Researcher: The target is an HD domain-containing protein from Roseobacteraceae: MTDQTTLQRLTLAYVIAAETHSGQRRKGSDVTPYINHPAEVARLVSEHGTPDEVIAAVLHDTVEDGDVTLGDIRRDFGETVADIVEALTNPPDWEGLSRAEMKDRQAEHMADATLPVKRVKIADQTSNVRDFFRNPGAWDEAAAREYIDGAERVVDACRGTDALLEHLFDHAVAEARKANGLTAPRSGENA

The starting minibinder is: MKKITYEDLKKRLKKAIKLIEEDYKKFGEEYKKYFKEALKDIEEVGKVMYKFYLKELEEQEKQ

Structure prediction before any mutation:
Amino acid sequence: MTDQTTLQRLTLAYVIAAETHSGQRRKGSDVTPYINHPAEVARLVSEHGTPDEVIAAVLHDTVEDGDVTLGDIRRDFGETVADIVEALTNPPDWEGLSRAEMKDRQAEHMADATLPVKRVKIADQTSNVRDFFRNPGAWDEAAAREYIDGAERVVDACRGTDALLEHLFDHAVAEARKANGLTAPRSGENA
Amino acid sequence: MKKITYEDLKKRLKKAIKLIEEDYKKFGEEYKKYFKEALKDIEEVGKVMYKFYLKELEEQEKQ
Repeated sequence: MTDQTTLQRLTLAYVIAAETHSGQRRKGSDVTPYINHPAEVARLVSEHGTPDEVIAAVLHDTVEDGDVTLGDIRRDFGETVADIVEALTNPPDWEGLSRAEMKDRQAEHMADATLPVKRVKIADQTSNVRDFFRNPGAWDEAAAREYIDGAERVVDACRGTDALLEHLFDHAVAEARKANGLTAPRSGENA
Repeated sequence: MKKITYEDLKKRLKKAIKLIEEDYKKFGEEYKKYFKEALKDIEEVGKVMYKFYLKELEEQEKQ
């Protein structure tokens, strides 16, 4: 157990995330710093999440995208935060999977996940889907469709967790599809 | 531990905010839009977490 208050832990988490993600960019944007993503995820989680969930949201990509270890997180933030981040970190043996395969594996993992992990995952997918309408024209139609459909599969495994976040996700999906020309039927209308 | 005021929290967050702003400036003239968005999210989280901190203090006083 750390001797740090929730405020000290929050401050440290933002410093670590800022240092880890320095120089990193969001996919599909050459101007958006990566740090905007964990900041947004934490804000979404803060509506109903615990302090540990908020801190885990700030840190959720630091192991995957940086030099931070789960041991570092456990030492500085405690077991609950570390367990959440671990559940949100892709296993190394997923390297080489297609985007669709990755989303299927994430959905399978979410079906058995704890409520804190699911809440952070819904917020994470909401933030990611929002990129598809914040950066119009950055994605071709097939890539956007594949990503948004995959995000829906992941969040579907989390349903029943947080009605507000699930609503915000659904809204983000609708906006992302509209921005990428995905709202019209693709099948022939003459059938 | 001494009670931390909301102003103390803001000072502590300034280090993280400064690191974020310095990174943003590397992105050219449009960085201010993205910095403002990140800052808003960080400040809103800070307000929520400060309320949790006050509840932690109340629980300690009940023991």

Where do they meet?

Modeller: Two binder helices cover a mostly helical site, including the target's Leu7, Tyr14 and Arg43 and its loop around Pro33. All structures and outcomes here are computed predictions, not measurements. Each candidate mutates the binder that is the running best, and only improvements carry forward.

Researcher: What does I4Y/A38V do?

Modeller: The modelled interface improves, and both mutations stay. Ile4 rests against target Leu7, whereas Tyr4 only grazes it and Asp3. Val38 meets target Asn36, which alanine hardly reaches. Either mutation could be responsible.

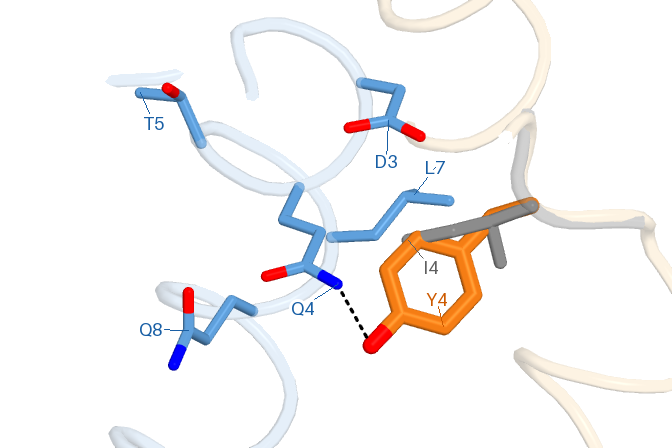
I4Y, with the old side chain gray, the new one orange, and target residues including Asp3, Leu7 and Gln8 blue. Each close-up shows one of several predicted models, with close polar atoms joined by dashes; the description keeps to bonds found in a majority of the models.

Researcher: And L19I/Y24F?

Modeller: It ranks better and becomes the running best. Position 19 moves from target Val15 to Ala18 and Glu19. Phe24 keeps tyrosine's contact with target Pro33 but lacks its hydrogen bond to Asn36, so that bond seems dispensable.

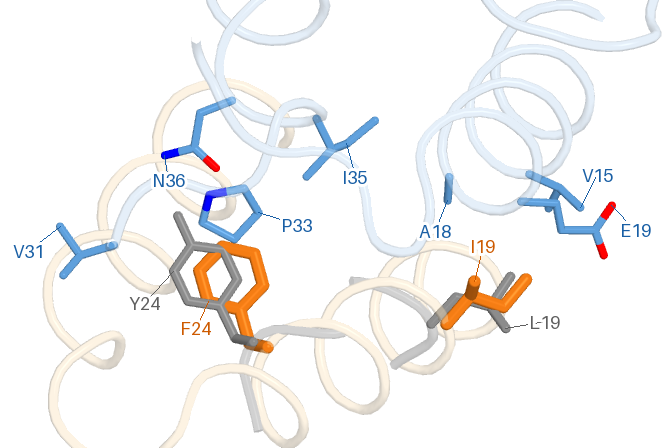
L19I/Y24F beside target Val15, Ala18, Glu19, Pro33 and Asn36.

Researcher: What about I42F?

Modeller: This candidate is less likely to bind, by the model. Phe42 retains target Tyr14, adding a backbone hydrogen bond there and contact with Ala39. However, binder Leu9 and Leu13 lose their respective contacts with target Leu7 and Thr11, suggesting that the ring disturbs neighbouring packing.

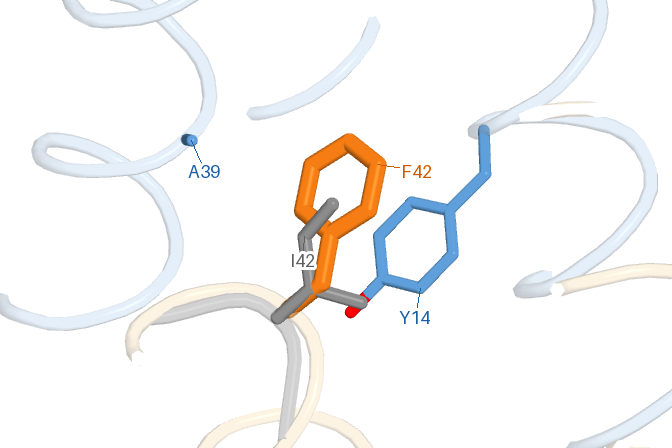
I42F beside target Tyr14 and Ala39.

Researcher: How does D23N/I42Y fare?

Modeller: It ranks far worse. Asn23 keeps aspartate's hydrogen bond to target Ser22 but loses the one to the Gly23 backbone, while Tyr42 still meets target Tyr14. Lost charge, added bulk or both could be the cause.

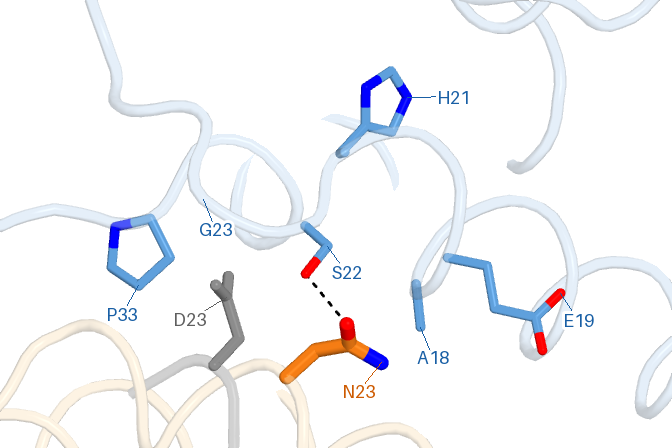
D23N beside target Ser22 and Gly23.

Researcher: And I19Y?

Modeller: The modelled interaction gets much weaker. Tyrosine touches target Ala18 and Glu19 just as isoleucine does, so the contacts don't explain it. Perhaps the ring fits poorly against this helix.

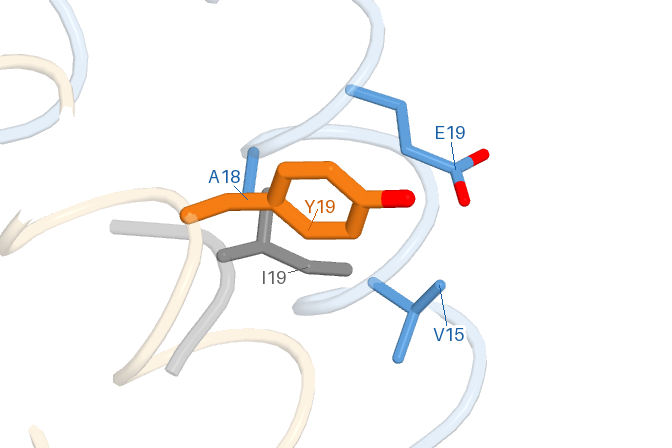
I19Y beside target Val15, Ala18 and Glu19.

Researcher: What happens with A16W/Y34W?

Modeller: The modelled interface deteriorates sharply. Position 16 leaves target Tyr14 and Val15 for Ala18 and Ile35, and position 34 trades target Val31 for packing against Pro33 and Asn36. The binder shifts, losing contacts with target Leu7 and Thr11. Tryptophan may overfill alanine's space, though neither mutation is isolated.

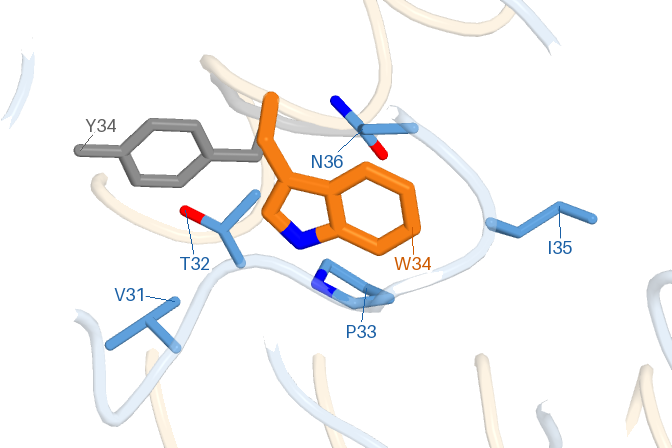
Y34W beside target Val31, Pro33 and Asn36.

Researcher: What about E44Q?

Modeller: It ranks about the same, so Glu44 stays. Both side chains lie against target Arg43, suggesting that this contact doesn't need a negative charge.

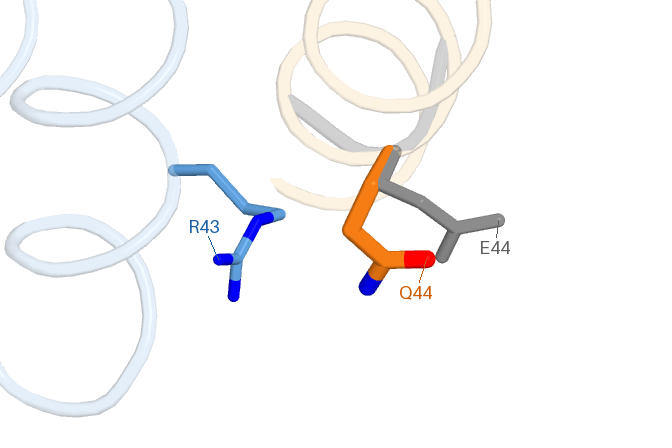
E44Q beside target Arg43.

Researcher: And R12L?

Modeller: This is expected to be a stronger binder, and it carries forward. Both residues touch target Thr11, so no new contact explains the gain. Leucine may cover threonine's methyl group without bringing a flexible, charged chain into the interface.

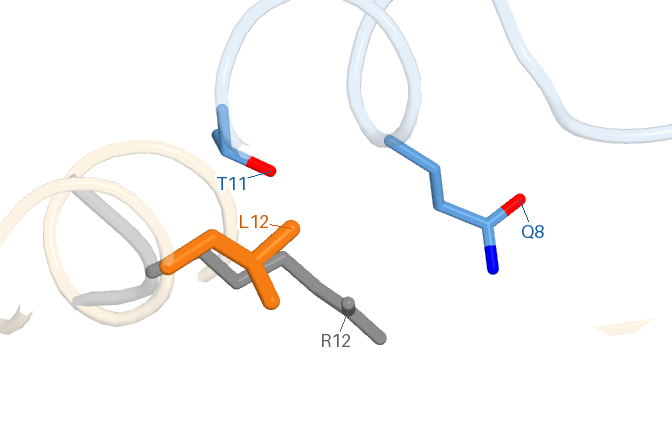
R12L beside target Gln8 and Thr11.

Researcher: What does L9E do?

Modeller: By the model, binding becomes much less likely. Glu9 keeps target Leu7 and adds a hydrogen bond to Thr11, but binder Tyr4 loses its bond to target Gln8, and binder Leu13 leaves target Tyr14. A charge beside nonpolar Leu7 probably costs more than the new bond repays.

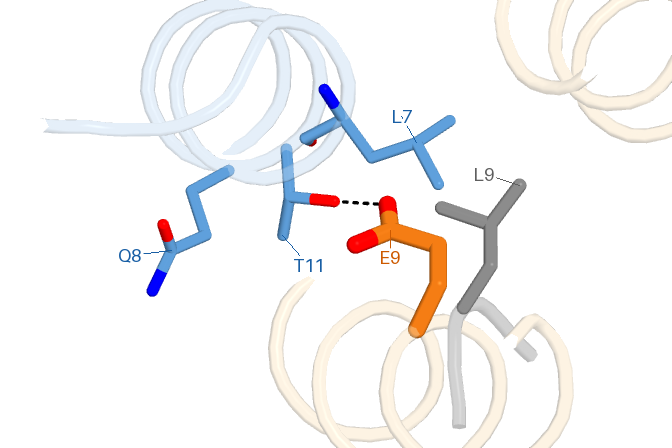
L9E beside target Leu7, Gln8 and Thr11.

Researcher: How about D41A?

Modeller: The modelled interaction gets weaker. Alanine preserves contact with target Ala39 and Arg43, and binder Glu44 gains a salt bridge to that arginine. Even so, aspartate may complement the positive charge better from position 41.

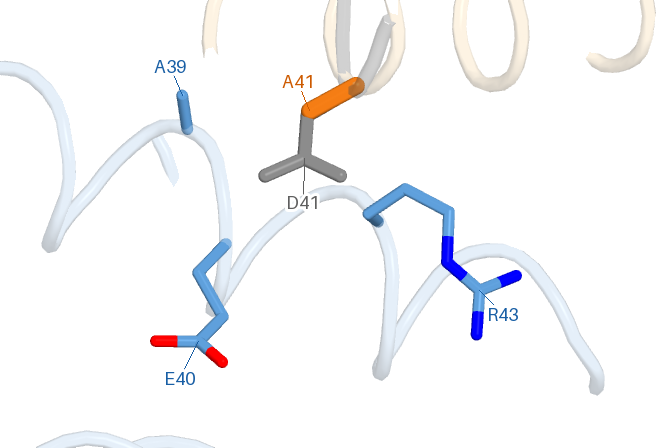
D41A beside target Ala39, Glu40 and Arg43.

Researcher: And Y34M/V45D?

Modeller: It ranks far worse, and the binder cannot be placed reliably. In the running best, Tyr34 lies along target Val31 and Thr32, and Val45 nestles among target Leu10, Ala42 and Arg43. Burying aspartate there could be costly, as could losing the ring.

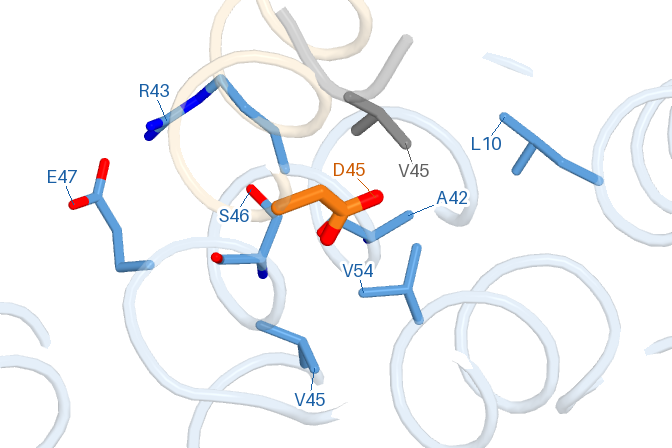
V45D overlaid on the earlier design's pose, beside target Leu10, Ala42 and Arg43.

Researcher: What comes of L12V/I19T?

Modeller: A much weaker binder is expected. Val12 keeps target Thr11 and adds Gln8, but Thr19 only brushes target Ala18 and Glu19, where isoleucine packs. Binder Tyr4 also loses target Leu7 and Gln8. The smaller side chains may together offer too little nonpolar surface.

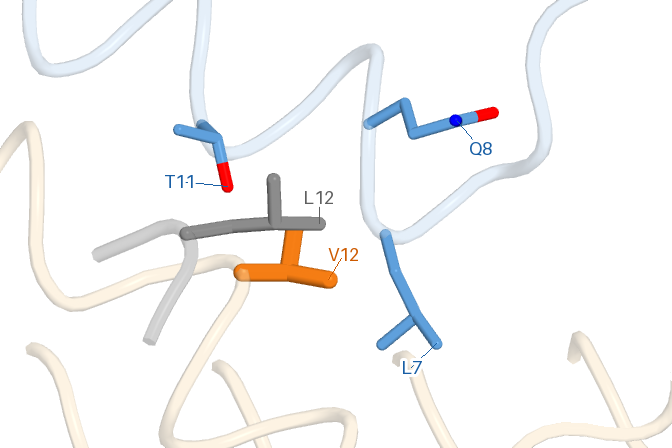
L12V beside target Leu7, Gln8 and Thr11.

Researcher: And Y53Q?

Modeller: The modelled interface deteriorates greatly. Glutamine retains contact with target Thr5 and Leu7, and adds hydrogen bonds to Thr5 and the backbone of Thr6 and Leu7. These apparently cannot replace a broad aromatic face, perhaps because water already satisfies those polar groups.

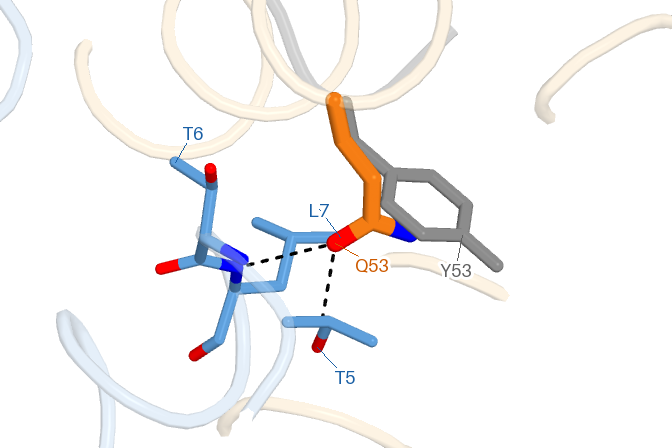
Y53Q beside target Thr5, Thr6 and Leu7.

Researcher: What about M49L?

Modeller: The ranking is essentially unchanged, and Met49 remains. Leucine keeps target Thr6, Leu10, Pro51 and Val54 but misses Ile55. This largely nonpolar patch seems to accept either side chain.

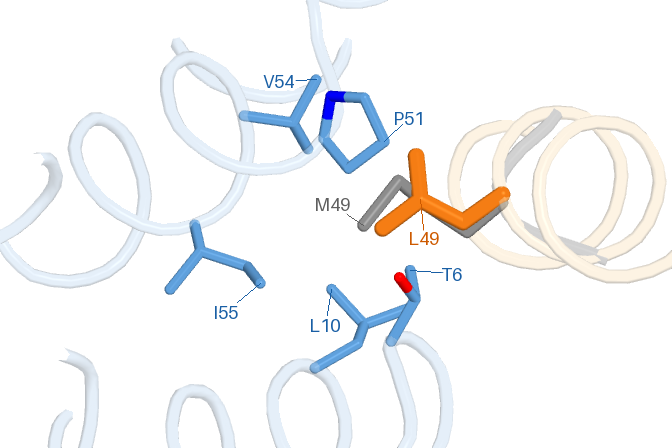
M49L beside target Thr6, Leu10, Pro51, Val54 and Ile55.

Researcher: How does F27Y fare?

Modeller: It is about as likely to bind, by the model, so Phe27 stays. Tyrosine keeps target Arg25 while losing Val31 and Pro33. The contacts don't show why that costs so little.

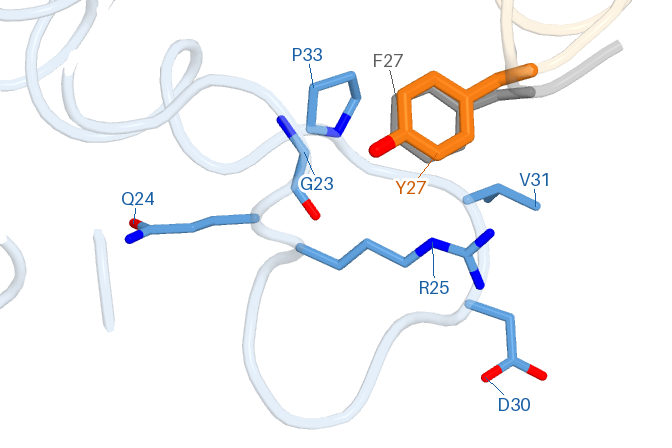
F27Y beside target Arg25, Val31 and Pro33.

Researcher: And V45Y/V48S?

Modeller: This candidate ranks far worse, with no trustworthy placement to read contacts from. Tyrosine may be too large for Val45's space by target Leu10 and Ala42, while serine may sacrifice Val48's packing against target Ser46. Their effects can't be separated.

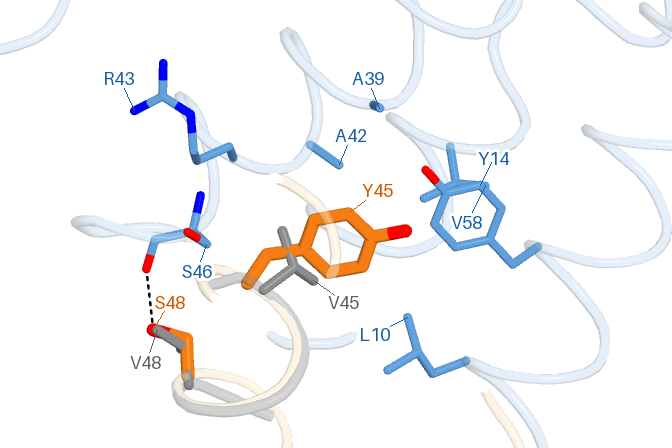
V45Y/V48S beside target Leu10, Ala42, Arg43 and Ser46.

Researcher: What does L13K/E44Y do?

Modeller: The modelled interaction gets far weaker. Leu13 contacts target Thr11 and Tyr14, whereas lysine just skims Thr11. Tyr44 keeps target Arg43 and gains a hydrogen bond to Glu47. Lost nonpolar packing at 13 is a plausible cause, but Tyr44 may contribute.

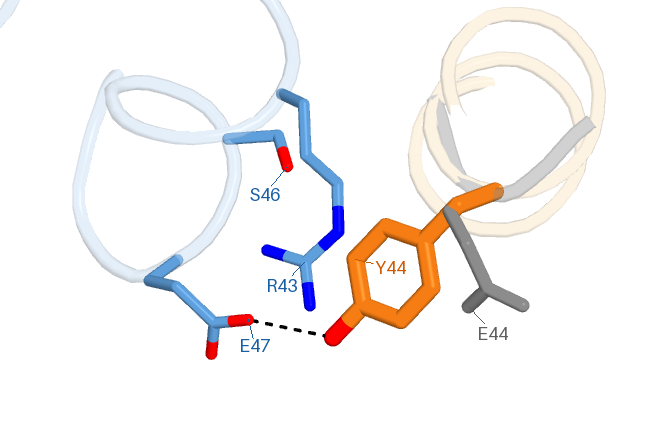
E44Y beside target Arg43, Ser46 and Glu47.

Researcher: And F24L/E37Y?

Modeller: The modelled interface holds steady, so neither mutation is kept. Leucine takes over phenylalanine's contact with target Pro33, and position 37 scarcely reaches target Asn36 either way. A ring at 24 appears optional.

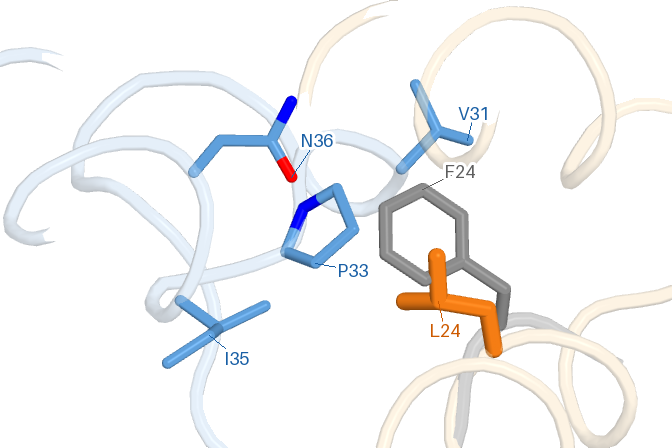
F24L beside target Pro33 and Asn36.

Researcher: Which design is best overall?

Modeller: The one carrying I4Y/R12L/L19I/Y24F/A38V, which ranks far better than the start and has a confidently predicted interface: MKKYTYEDLKKLLKKAIKIIEEDFKKFGEEYKKYFKEVLKDIEEVGKVMYKFYLKELEEQEKQ

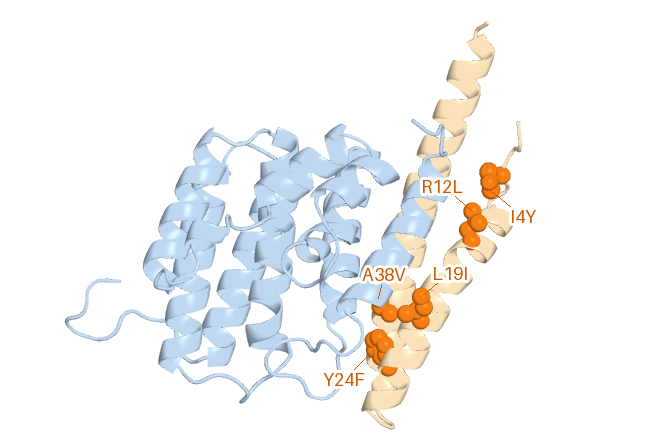
The final complex, with the target pale blue, the binder pale orange, and side chains that differ from the start as orange spheres.

Researcher: What does this target want from a binder?

Modeller: The predictions favor well-fitted nonpolar side chains along both binder helices. On the first, that means leucines at 9, 12 and 13 over target Leu7, Thr11 and Tyr14, followed by small Ala16 and medium-sized Ile19. On the second, they favor Ile42 against target Tyr14, compact Val45 and methionine or leucine at 49 by target Leu10, and aromatic Tyr53 over target Thr5 and Leu7.

Among polar residues, they favor Asp41 near target Arg43 and possibly Asp23 at target Ser22 and Gly23. Evidence for binder positions 13, 16, 23 and 45 comes only from paired mutations, as does that for the retained Tyr4, Phe24 and Val38.

The predictions argue against aromatic rings at 19 and 42, negative charge at 9 and, less certainly, bulk at 16 or 45 and charge at 13 or 45. At 9 and 53, extra hydrogen bonds do not make up for the loss of a hydrophobic side chain.